The target was phosphoenolpyruvate carboxykinase from Thomasclavelia.

Target sequence: MYRIGHFIFEITGISEELMPFNLSEFRTEETPDYHYHIDIVDDIAFDDKDYIVNKQTIRIAKNGKLETRYLALPTDNRFYAECRETDETHTVIRFHRDYTRYLNIDTVFNSLLSLERRMNSYKSYILHSSYIVYQEQAILFSAPSGTGKSTQADLWKKYRDIEIINGDRTLLTKEGERFYANGWPVCGSSKICHNRRYPIKAIVMLEQGPVNEIKELSGIEKTRRLLREITINYHNQEYLDNALDFIGQLIKELPVTALSCTISQEAVDILDDYLKEVVPISNGSEA

Starting minibinder sequence: MEKITKEEAKEEVHKYIKLYYQGKAKAEDLKSFARILAFNFFSKEGYKKVEDYLDRTPDSDLQELLDAIVALLVLVLNINLQ

Every structure and binding effect described here was predicted by computation rather than measured.

The first mutant carried two swaps in the binder, Ala71Lys/Leu81Phe. Ala71, on helix 4, rested against the target's Thr223, while Leu81 sat in a loop with no steady partner on the target. What the pair did, basically, was reduce predicted binding, so the starting design remained the reference, the design to beat. The mutant could not be placed on the target with confidence. A long, charged lysine may have fitted poorly where alanine had been, though either swap could have been responsible.

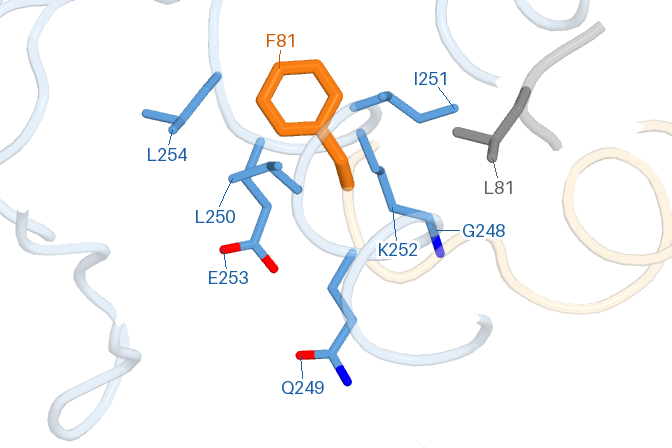
Leu81Phe laid onto the starting pose beside target residues Gly248 to Leu254, with the old side chain gray, the new one orange and the target's residues blue. Only one of the repeated predictions is pictured each time, with dashes for its possible hydrogen bonds; the text follows the consensus of the predictions, so the two can differ.

Glu64Phe/Leu72Phe put two aromatic rings on helix 4. Glu64 had formed salt bridges with the target's Arg224 and Arg228, and Leu72 had leaned on its Ile220. Predicted affinity after these swaps was reduced. No reliable pose emerged, but phenylalanine cannot form a salt bridge, so lost charge pairing was a plausible cause. The extra bulk at position 72 may also have mattered.

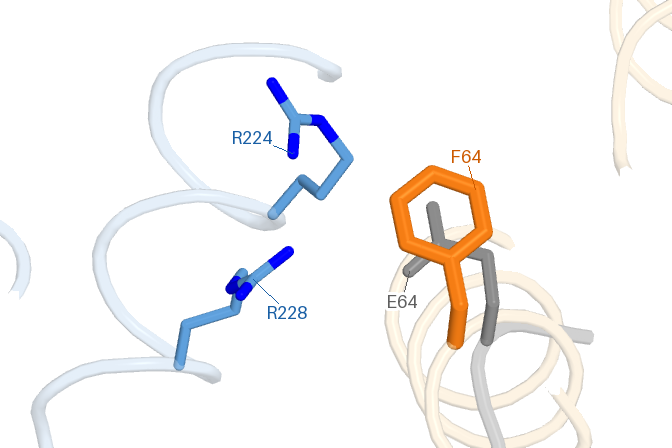
Glu64Phe with the target's Arg224 and Arg228.

Lys10Asn/His14Asn changed helix 1. Lys10 had touched the target's Asp241, while His14 had hydrogen-bonded to that same aspartate and nestled against Gln237 and Leu240. When this mutant was compared with the reference, its predicted binding was judged worse. Its position on the target was uncertain. Both replacements were shorter and may have struggled to reach Asp241.

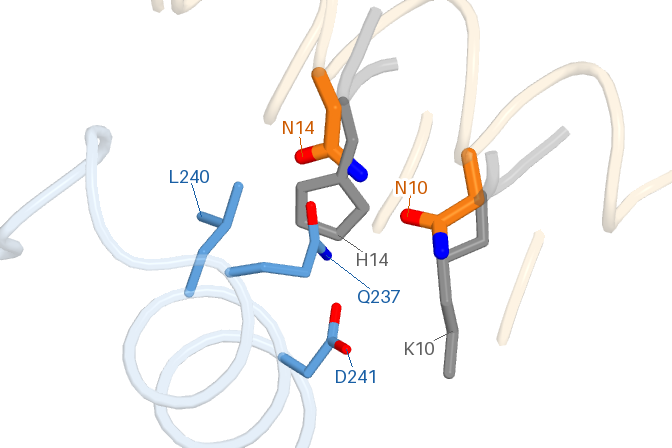
Lys10Asn/His14Asn with the target's Gln237, Leu240 and Asp241.

His14Val changed only the histidine that met the target's Gln237, Leu240 and Asp241. The computed verdict was that it weakened binding. There was no dependable pose to inspect, but a valine side chain cannot hydrogen-bond. Together with the previous mutant, this suggested that the site suited histidine's combination of reach and polarity.

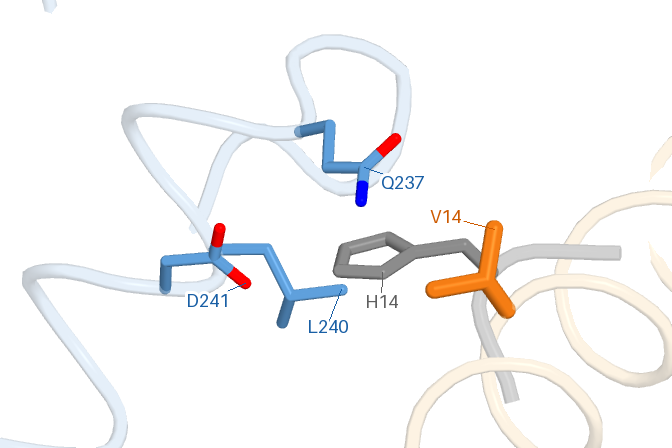
His14Val with the target's Gln237, Leu240 and Asp241.

Ile17Asn, a turn further along helix 1, replaced a side chain that lay against Tyr234 in a target loop. This mutant was predicted to be a worse binder than the reference. Its contacts could not be assigned with confidence. A polar amide was probably a poorer companion for the tyrosine ring than a hydrocarbon side chain.

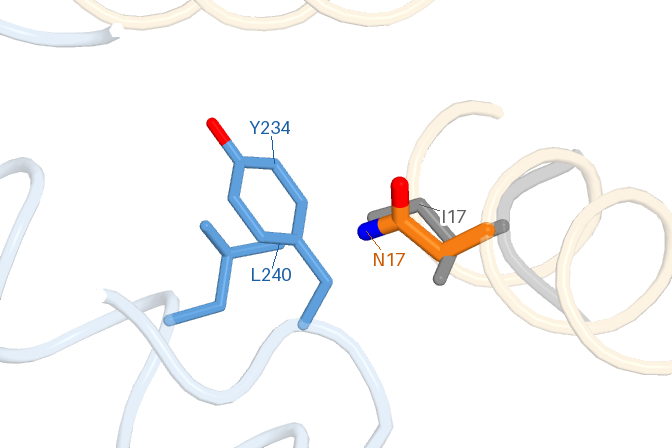
Ile17Asn with the target's Tyr234 and Leu240.

Ile79Phe sat in the loop after helix 4, where isoleucine had made no consistent contact with the target. What this swap did was boost predicted binding by a large margin, and the mutant became the reference. Phe79 settled against the target's Ile251 and Lys252, and the binder's neighboring Asn78 gained a backbone hydrogen bond to Lys252. The larger ring seemingly reached nonpolar surface that isoleucine had missed, anchoring the end of the helix.

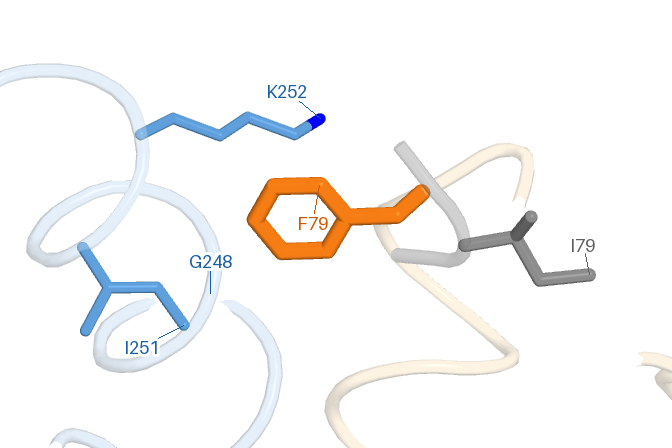
Ile79Phe with the target's Gly248, Ile251 and Lys252.

With Phe79 in place, Ala71Asp introduced a negative charge where alanine had tucked against the target's Thr223 and Arg224. Modelled affinity afterward was sharply reduced. Asp71 touched Arg224 and formed a salt bridge with the target's Arg228, but the whole binder shifted. Its Glu64 lost both salt bridges, and its Tyr53 lost a hydrogen bond to Arg224. New contacts from binder residues Glu11, Tyr20 and Tyr21 to the target's Gln237, Lys55 and Val53, respectively, apparently did not compensate. Like the earlier lysine mutant, this fitted the idea that position 71 needed to stay small and uncharged.

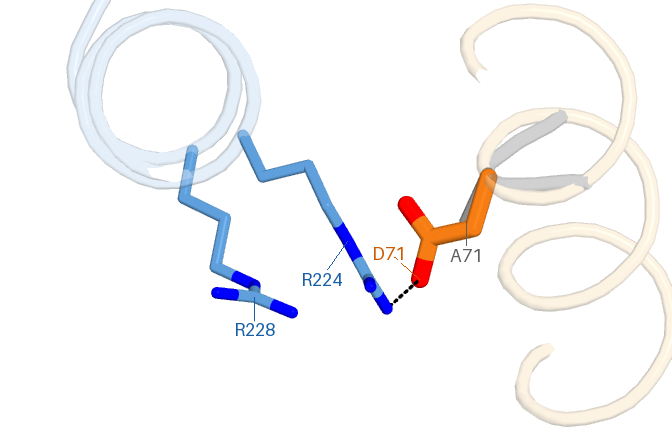
Ala71Asp with the target's Arg224 and Arg228, the old binder laid onto the new pose.

Asn78Tyr enlarged a residue near the end of helix 4 that had rested on the target's Gly248 and made the backbone hydrogen bond to Lys252. Set against the reference, its computed binding was judged far worse. Tyr78 kept both interactions, reached the target's Leu244 and Asp245, and even hydrogen-bonded to Asp245. The contacts did not explain the drop, a reminder that touching more of a target need not help.

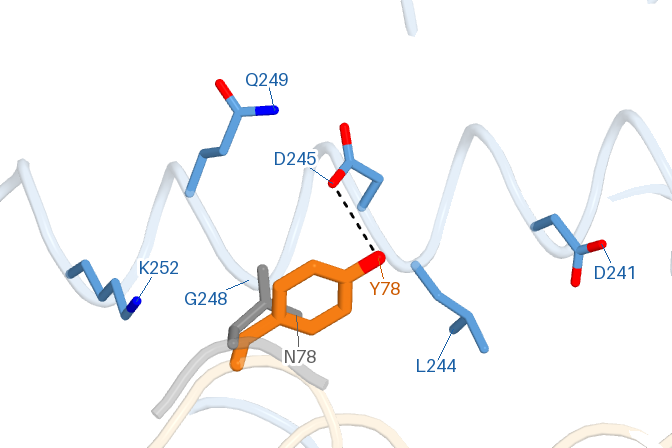
Asn78Tyr with target residues including Leu244, Asp245, Gly248 and Lys252.

Lys10Ala/Leu73His altered helices 1 and 4 together. Lys10 had lain against the target's Asp241, and Leu73 had only grazed its Leu244. The prediction was that the pair weakened binding greatly, and the mutant's placement was unresolved. Removing a positive charge near an aspartate could have hurt, as could putting a polar ring beside a leucine, and the two effects could not be separated.

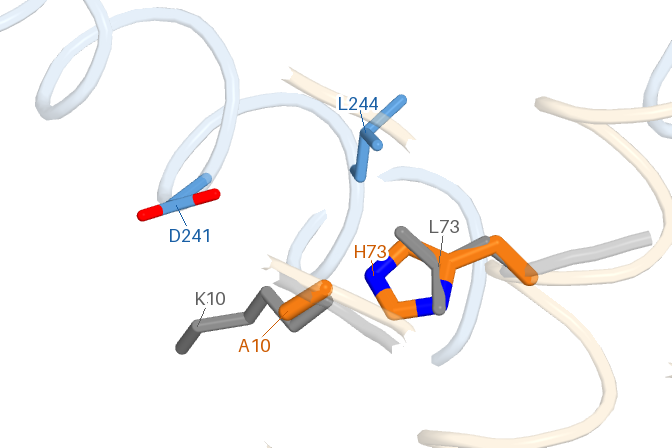
Lys10Ala/Leu73His with the target's Asp241 and Leu244.

Leu75Arg/Phe79Tyr made two hydrophobic residues more polar. Leu75, on helix 4, had covered the target's Gly219 and Ile220, while Phe79 had met Ile251 and Lys252. This mutant was expected to be a far worse binder than the reference. No trustworthy pose was available. Burying arginine's charge or tyrosine's hydroxyl against nonpolar surface may have been costly, since polar groups give up their bonds to water when buried.

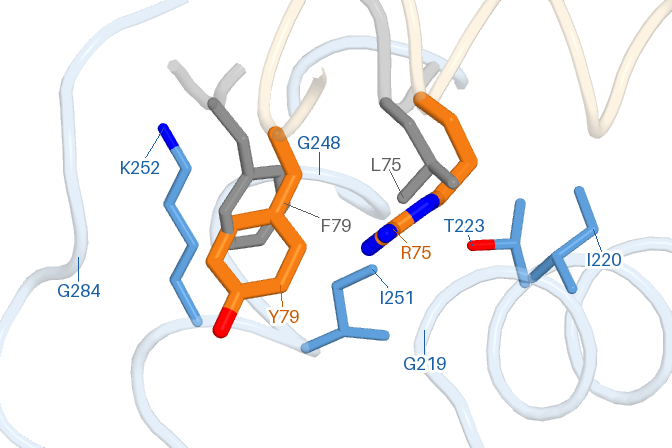
Leu75Arg/Phe79Tyr with target residues including Gly219, Ile220, Ile251 and Lys252.

Asp67Ile replaced an acid on helix 4 that had just brushed the target's Leu227. In essence, it boosted predicted binding, and it joined Phe79 in the reference. Ile67 pressed against Leu227 and the target's Arg224 and Arg228. An acid might seem the natural neighbor for two arginines, but arginine also has a hydrocarbon stem. Those stems and the leucine probably offered a surface better suited to isoleucine.

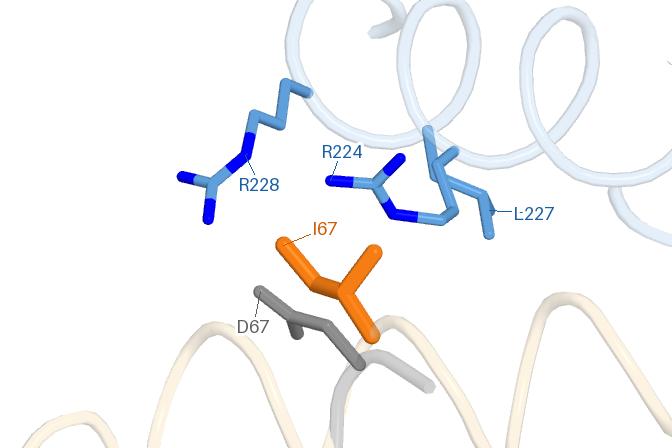
Asp67Ile with the target's Arg224, Leu227 and Arg228.

Ile17Val/Ala68Phe trimmed the helix 1 residue touching the target's Tyr234 and enlarged a helix 4 residue that had no regular target contact. Predicted affinity after the pair was improved, and both swaps entered the reference. Val17 still met Tyr234, while Phe68 reached the target's Ile220. Elsewhere, the binder's Val74 picked up the target's Ile247, and its His14 let go of Leu240. The added hydrophobic contact from Phe68 was a plausible contributor, but neither swap was tested alone.

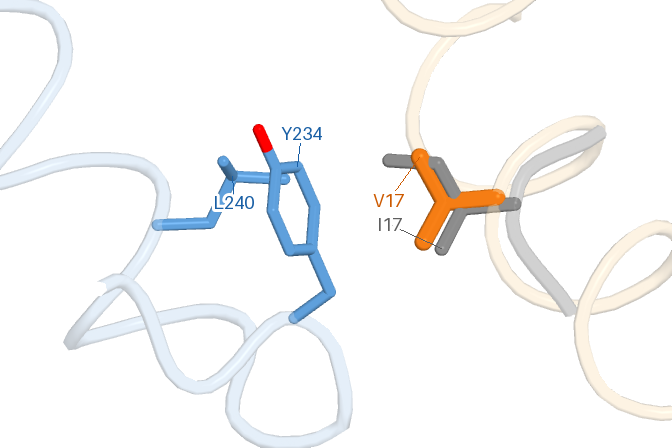
Ile17Val with the target's Tyr234 and Leu240.

Tyr53Met/Leu75Phe changed the helix 3 tyrosine lying against the target's Arg224 and the helix 4 leucine over Gly219 and Ile220. Compared with the reference, its modelled binding was judged worse. Both new residues kept those partners, with Met53 adding the target's Ile220 and Phe75 adding Ile251. However, the binder's Leu72 came away from Ile220, and its Val74 from Ile247. The new side chains may have gained their contacts at the expense of neighboring packing.

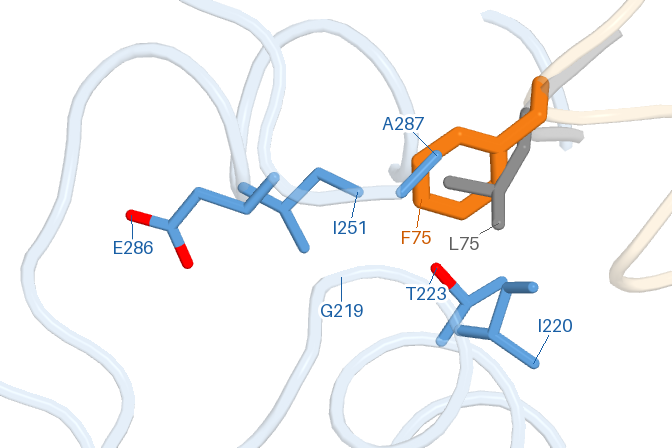
Leu75Phe with target residues including Gly219, Ile220, Thr223 and Ile251.

Phe42Leu shrank a binder loop residue that had touched Ala287, at the very end of the target sequence. The computed estimate was that it left binding about unchanged, so the reference kept Phe42. Leu42 had no lasting contact with the target, which suggested that this peripheral interaction had contributed little.

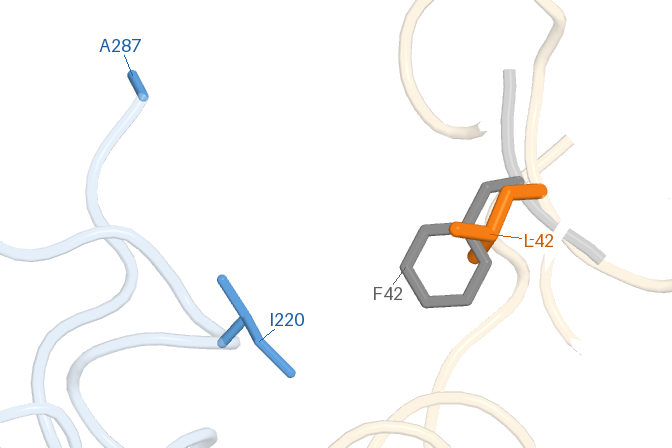
Phe42Leu with the target's Ile220 and Ala287.

Asn78Val put a branched, nonpolar side chain at the helix 4 position that met the target's Gly248 and Lys252. The mutant was predicted to be a poorer binder than the reference. Val78 stayed against Gly248 but lost the backbone hydrogen bond to Lys252, while the binder's Leu73 and Val74 parted from the target's Leu244 and Ile247, respectively. Valine branches close to the backbone and may have changed how this end of the helix sat.

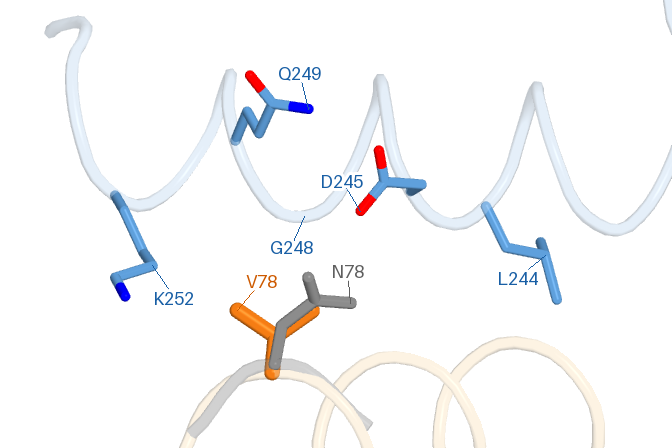
Asn78Val with target residues including Leu244, Gly248 and Lys252.

The best design overall carried Ile17Val/Asp67Ile/Ala68Phe/Ile79Phe and was predicted to bind far better than the starting design, with a confidently modelled interface.

Final sequence: MEKITKEEAKEEVHKYVKLYYQGKAKAEDLKSFARILAFNFFSKEGYKKVEDYLDRTPDSDLQELLIFIVALLVLVLNFNLQ

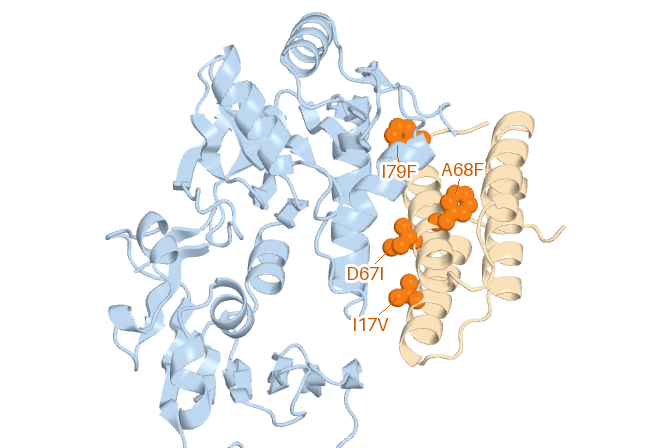
The whole final complex, with the target pale blue, the binder pale orange and the side chains that differ from the start as orange spheres.

Against this target, the predictions favored a largely hydrophobic face on binder helix 4, laid across the target's helical stretches from Gly219 to Arg228 and from Leu244 to Lys252. Ile67, Phe68, Val70, Leu72, Leu73, Val74 and Leu75 formed that face around a small Ala71. The clearest individual gains came from a nonpolar residue at 67 and, above all, phenylalanine just past the helix at 79.

Around this face, the favored designs kept specific polar partners: an acid at binder position 64 for the target's Arg224 and Arg228, histidine at 14 for Asp241, and asparagine at 78 beside Gly248 and Lys252. They also kept tyrosine at 53 against Arg224, and a branched nonpolar residue at 17 that joined the binder's Tyr21 against the target's Tyr234.

The predictions argued against aspartate at binder position 71, asparagine at 17, valine at 14, and tyrosine or valine at 78. On the less certain evidence of paired swaps, they also favored avoiding charge or extra bulk at 75, added polarity at 73 or 79, and the loss of the charges at 10 and 64.